Mutating a minibinder against a STAS/SEC14 domain-containing protein

The target is a STAS/SEC14 domain-containing protein from Spirosomataceae.

Target sequence: MNSSLSALFHEAERLDNRSLDALIANILSLRIQRETPDNQKKEAFLLKKINKSLSIDQIERFKVLNQKRLDETISAEEYAELLILLDKIEKLNVSRLKYLTSLARLRQVTVRELMKQLGISGSLNG

Starting binder sequence: MSRRKKVIKYRLKELKELAESGDEEAEEIYEEIEKIAEKLEQTDDESTINNLAFKANEIFMKLFD

Backbone model:
Amino acid sequence: MNSSLSALFHEAERLDNRSLDALIANILSLRIQRETPDNQKKEAFLLKKINKSLSIDQIERFKVLNQKRLDETISAEEYAELLILLDKIEKLNVSRLKYLTSLARLRQVTVRELMKQLGISGSLNG
Amino acid sequence: MSRRKKVIKYRLKELKELAESGDEEAEEIYEEIEKIAEKLEQTDDESTINNLAFKANEIFMKLFD
């Protein structure tokens, strides 16, 4: 505990109860003011990360190649391309769920309610 | 160590947090992917690893239905 904080505490100890209650209210107001801009910054960051996605063309390419894999008509070069797309999808989906969970916690809603608020329900699948 | 084995552990971590918040579908998906993660730990065959990764991705995408 630094000496400045200890000095503040000792000054507060000398206050009557009415003045102490007023000080507590002011400190709480200051704390709330500091958190509001920080929450807005956190929301903007999380929204940017959640909205990062593969292009529509990449998503369609993955679907086409994955069907060829299942049909066993995929070439070796196509399979290598599919694995690269799978890596990208895996990374984005894990990141997206992480940030959706964080934003849902910040807004005090479920992840499913957040997805409705953002309009992404079903859009990731196509 | 295979990237697929690392990725699936991150998926399980995030799914567990969602399942603990009461999402029943996330709990079912977590259990399916946990079984795949067990199979991934038991193999070093690249073809098997890739096939399990495709299955895990398909199951994970059910979350966004």

Every structure and binding outcome here comes from computation rather than experiment.

Step 1. N50L+N57S gave a far poorer predicted binder than the starting design, which remained the running best. In the binder's third helix, Asn50 had rested against target Leu83, and Asn57 against target Leu86. The mutant could not be placed reliably on the target, so neither mutation could be singled out.

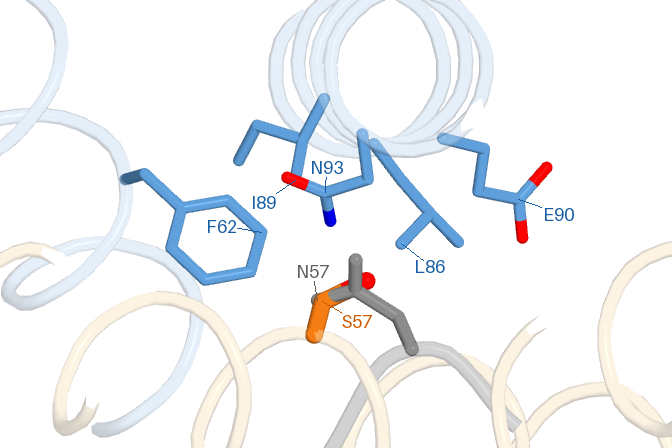
N57S near target Leu86, Ile89 and Glu90, with the old side chain gray, the new one orange and target residues blue. In every panel, a dashed line is a polar contact in that particular model; the discussion ignores those that don't recur across predictions.

Step 2. With M61H+F64L, predicted affinity was lower. Near the end of the third helix, His61 lost methionine's faint contact with target Asn93, while Leu64 settled against target Met115. Binder Phe60 came away from target Asn93 and Leu97, a loss that may have outweighed the gain.

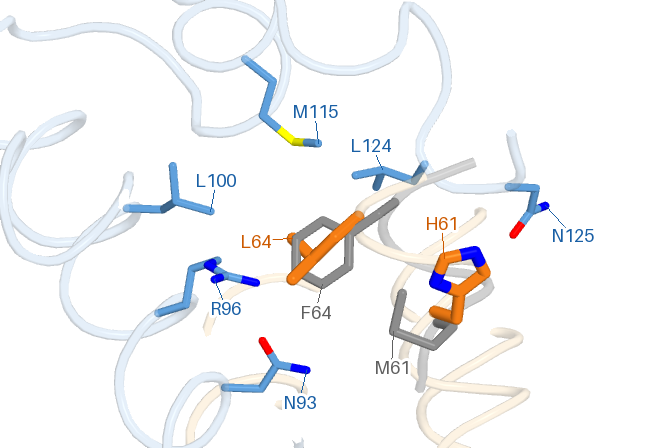
F64L and M61H near target Asn93, Leu100 and Met115.

Step 3. L18Q+E25D was predicted to be deleterious. In the first helix, Leu18 had packed against target Val111, whereas Gln18 lay against target Leu97. Asp25, in the second helix, kept the salt bridge to target Arg112. A polar amide plausibly suited that hydrophobic patch less well than leucine.

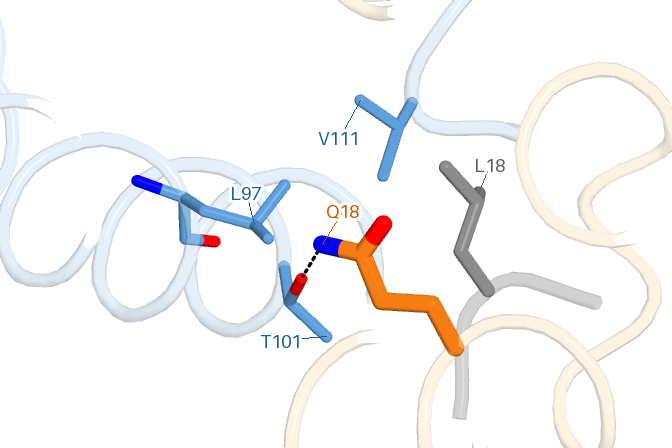
L18Q beside target Leu97, Thr101 and Val111.

Step 4. For L18Q+L63P, predicted binding was much weaker. The binder shifted, Gln18 only grazed target Leu124, and both Pro63 and binder Phe60 were out of contact with target Leu97. Proline lacks a backbone NH and may have distorted the third helix's end.

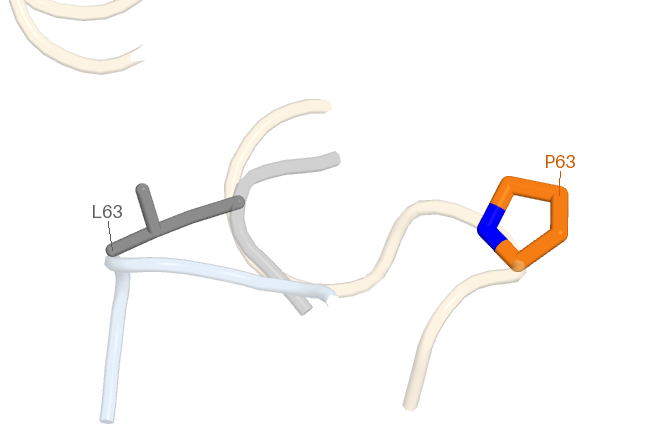
L63P, with the old binder overlaid on the new pose and no target residue near enough to draw.

Step 5. E17K+E25K produced a better predicted binder and became the running best. Lys17, in the first helix, lost glutamate's marginal contacts with target Thr101 and Arg105, and Lys25 gave up the salt bridge to target Arg112. These contacts did not explain the gain, but that salt bridge appeared dispensable.

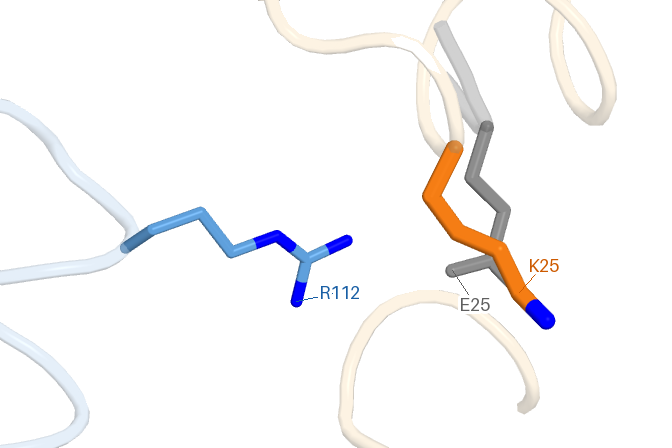
E25K beside target Arg112.

Step 6. After E14A+F64L, predicted affinity was lower. In the first helix, Glu14 had reached target Leu97 and Lys98, but Ala14 reached only Leu97, which binder Leu15 stopped touching. Position 64 moved from target Met115 to Gly122. Both side chains shrank, probably leaving hydrophobic surface less covered.

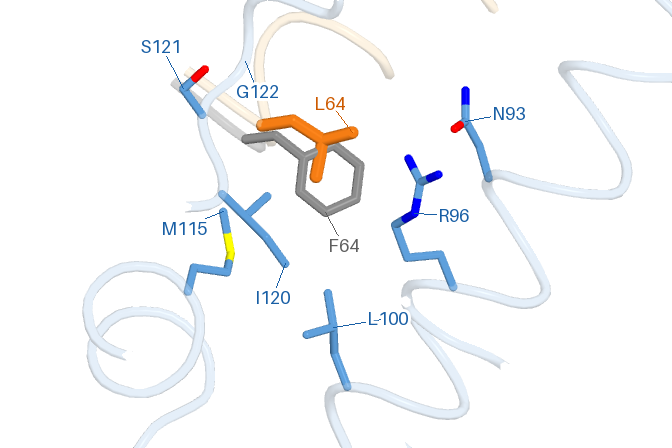
F64L near target Leu100, Met115 and Gly122.

Step 7. F54M+L63K was predicted to be strongly deleterious. No dependable binding arrangement emerged. Binder Phe54 had nestled among target Arg69, Leu82, Leu83 and Leu86, while binder Leu63 had covered target Leu97 and made a backbone hydrogen bond to target Arg112. Swapping a rigid ring for a flexible chain and a leucine for a charge may have loosened both anchors.

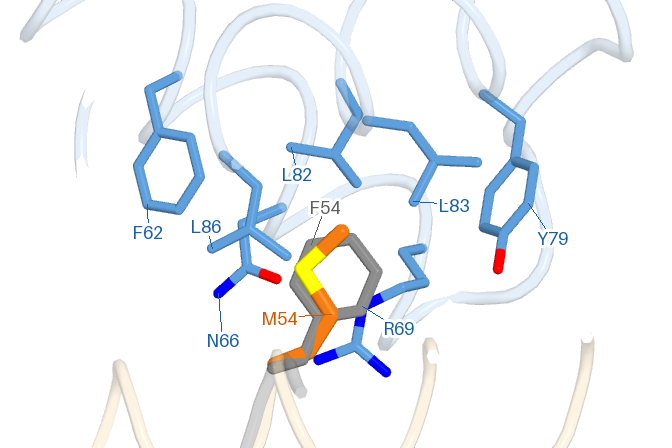
F54M among target Arg69, Leu82, Leu83 and Leu86.

Step 8. N57D+M61Y made a poorer predicted binder. Both binder positions kept their target partners, Leu86 for Asp57 and Leu124 for Tyr61, though binder Leu15 lost target Leu97. A negative charge between target Leu86 and Glu90 may have been unfavorable.

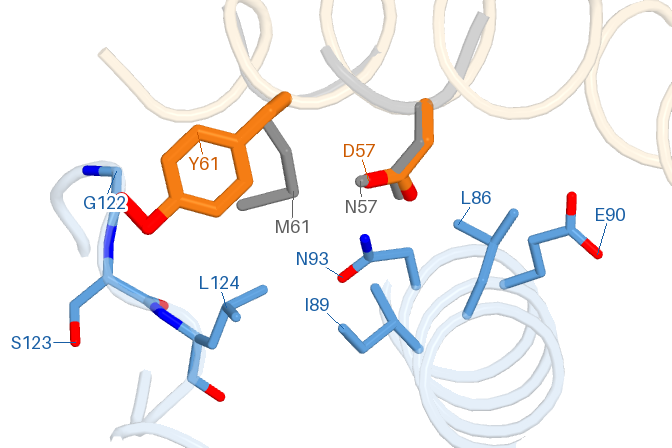
M61Y and N57D near target Leu86, Glu90 and Leu124.

Step 9. With K25S+F64I, predicted binding was weaker. Ser25 lost lysine's slight contact with target Arg112, and Ile64 still met target Met115. Farther away, the first helix lost contacts with target Asp87, Glu90 and Lys98, suggesting that the binder sat less snugly.

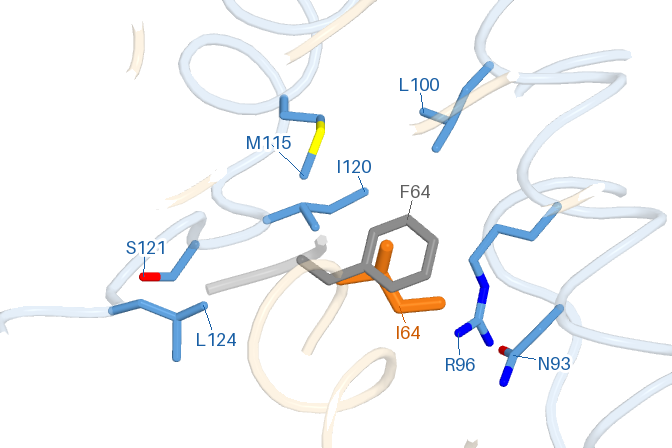
F64I near target Arg96, Leu100 and Met115.

Step 10. F54N+N57I left predicted affinity far lower. The complex could not be modelled with confidence. Binder Phe54 and Asn57 had both leaned on target Leu86, and a small polar asparagine was probably a poor substitute for the ring among the target's leucines.

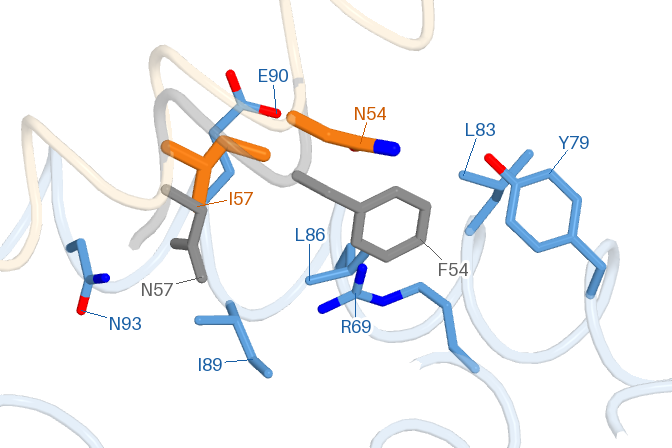
F54N and N57I near target Arg69, Leu83 and Leu86.

Step 11. A53N+N57V was predicted to be deleterious. In the third helix, Ala53 had only brushed target Leu86 and Glu90, whereas Asn53 hydrogen-bonded to Glu90. Val57 touched both target residues, but binder Val7 lost Glu90. The new contacts may have come at the expense of the first helix's fit.

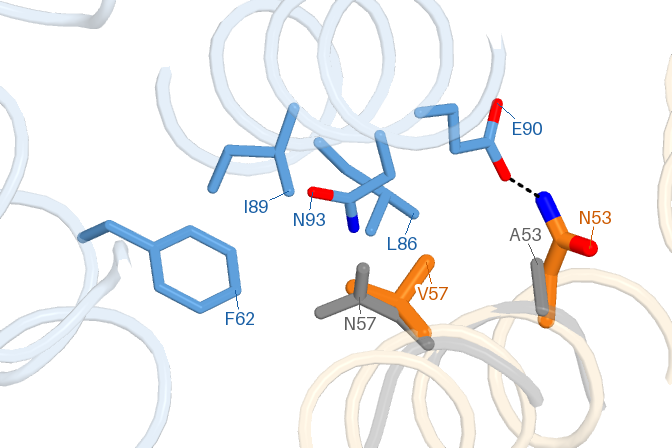
N57V and A53N near target Leu86 and Glu90.

Step 12. For L18V+M61I, predicted affinity was higher, and both mutations entered the running best. Val18 kept target Val111 and added target Leu97, Ile61 moved from target Leu124 to Ser123, and binder Lys17 now met target Thr101. A compact hydrophobic residue at 18 may have let the first helix settle closer, though neither mutation was tried alone.

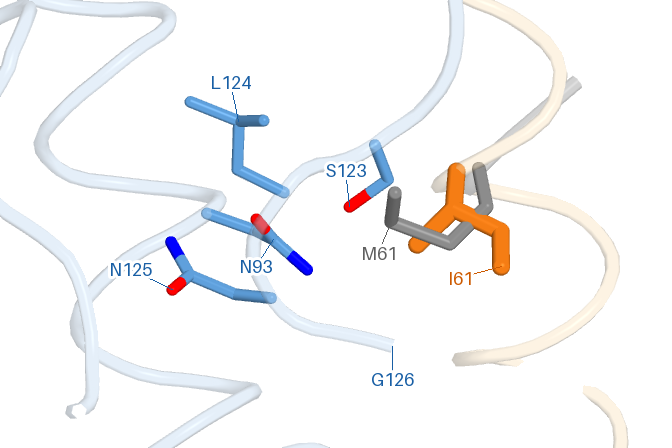
M61I beside target Asn93, Ser123 and Leu124.

Step 13. L15I+L63R yielded a much poorer predicted binder. In the first helix, Leu15 had packed on target Leu97, which Ile15 scarcely reached. Arg63 lost both that leucine and the backbone hydrogen bond to target Arg112. Uncovering Leu97 from two sides was a likely cause.

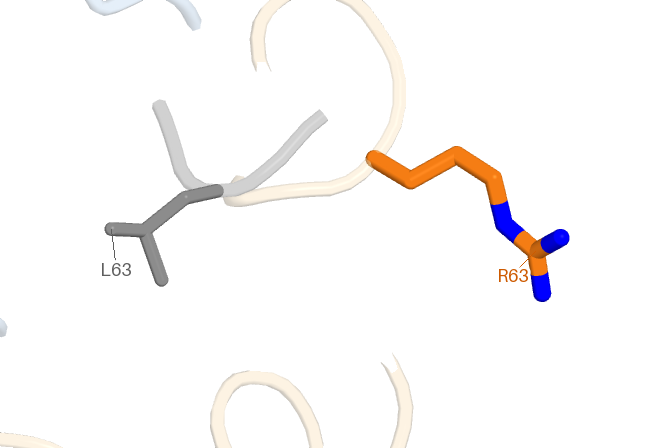
L63R, with the old binder superimposed on the new pose and no target residue close enough to show.

Step 14. With R4L+F64Y, predicted binding was weaker. Early in the first helix, Leu4 could not replace arginine's salt bridges to target Asp87 and Glu90. Tyr64 hydrogen-bonded to the backbone of target Asn93 and picked up target Met115 and Ser123, but left target Leu100. The lost charge pairing may have outweighed those gains.

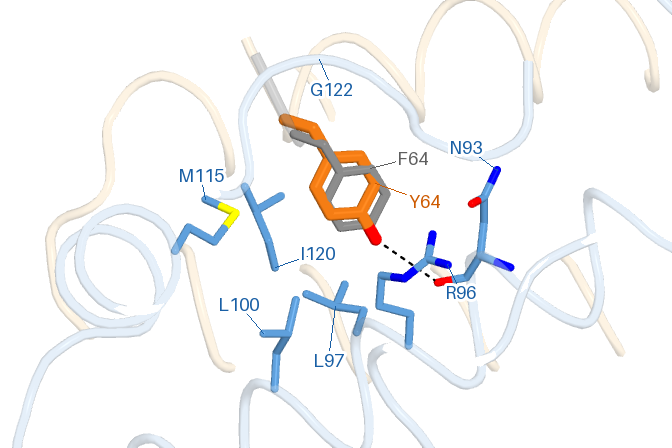
F64Y among target Asn93, Arg96, Leu100 and Met115.

Step 15. Y10V+L63D was a poorer predicted binder. Val10, in the first helix, preserved tyrosine's contact with target Val94. Asp63 lost target Leu97 and the backbone hydrogen bond, and merely grazed target Arg112 despite their opposite charges. This again suggested that position 63 was more useful for hydrophobic packing.

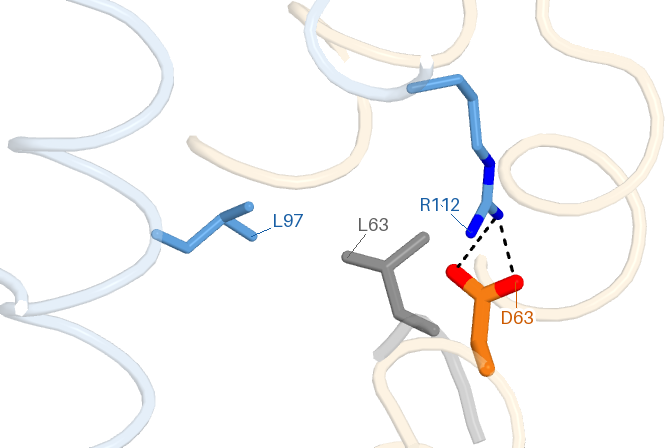
L63D near target Leu97 and Arg112.

Step 16. N51D+N57V was predicted to be highly deleterious. No convincing complex formed. In the third helix, Asn51 had only skimmed target Arg69, and Asn57 had rested on target Leu86. Valine at 57 had allowed docking in step 11, so the contacts left the size of this drop unexplained.

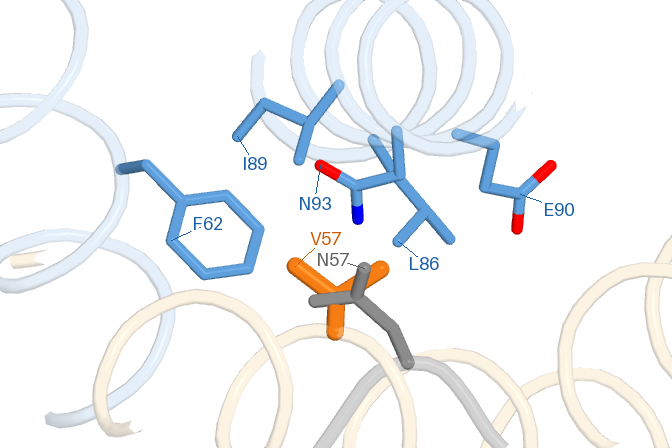
N57V near target Leu86, Ile89 and Glu90.

Step 17. With K17P+S21Q, predicted binding was stronger, and this became the running best. Pro17 kept the contact with target Thr101. Further along the first helix, Ser21 had had no stable partner, but Gln21 packed on target Thr110 and hydrogen-bonded to the backbone of target Val111. Binder Phe64 also gained target Ile120. Glutamine's longer reach plausibly helped, although proline's share was not isolated.

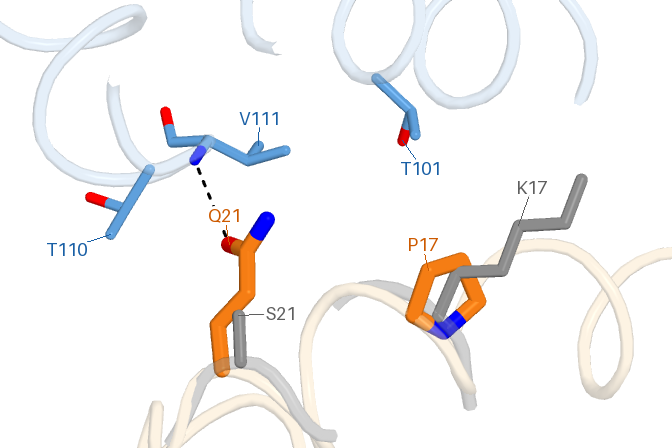
K17P and S21Q beside target Thr101, Thr110 and Val111.

The design from step 17 was the best overall. It carried E17P+L18V+S21Q+E25K+M61I relative to the start and was a far better predicted binder, with a confidently modelled interface.

Final binder sequence: MSRRKKVIKYRLKELKPVAEQGDEKAEEIYEEIEKIAEKLEQTDDESTINNLAFKANEIFIKLFD

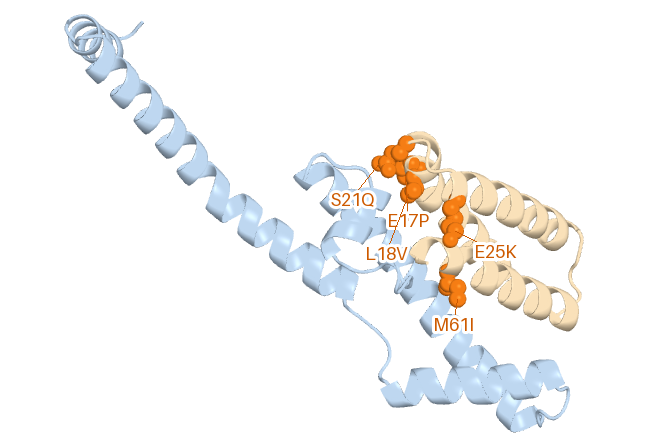
The final complex, with the target pale blue, the binder pale orange and side chains that differ from the start as orange spheres.

Because mutations came in pairs, preferences at single positions were inferred. The predictions favored a hydrophobic core: binder Phe54 against target Leu82, Leu83 and Leu86; binder Leu15, Phe60 and Leu63 around target Leu97; and binder Phe64 against target Leu100, Met115 and Ile120. A small hydrophobic residue at binder position 18 suited target Val111.

Around that core, the predictions favored binder Arg4 paired with target Glu90, binder Glu14 reaching target Lys98, Asn57 kept beside target Leu86, and a glutamine at binder position 21 bonding to the target backbone. Binder Asp23 retained a salt bridge to target Arg112, and a second acid at 25 was unnecessary. The changes to avoid were a charge or proline at binder position 63, glutamine at 18, and replacement of Phe54, Asn57 or Phe64, since every design carrying one of these was a poorer predicted binder.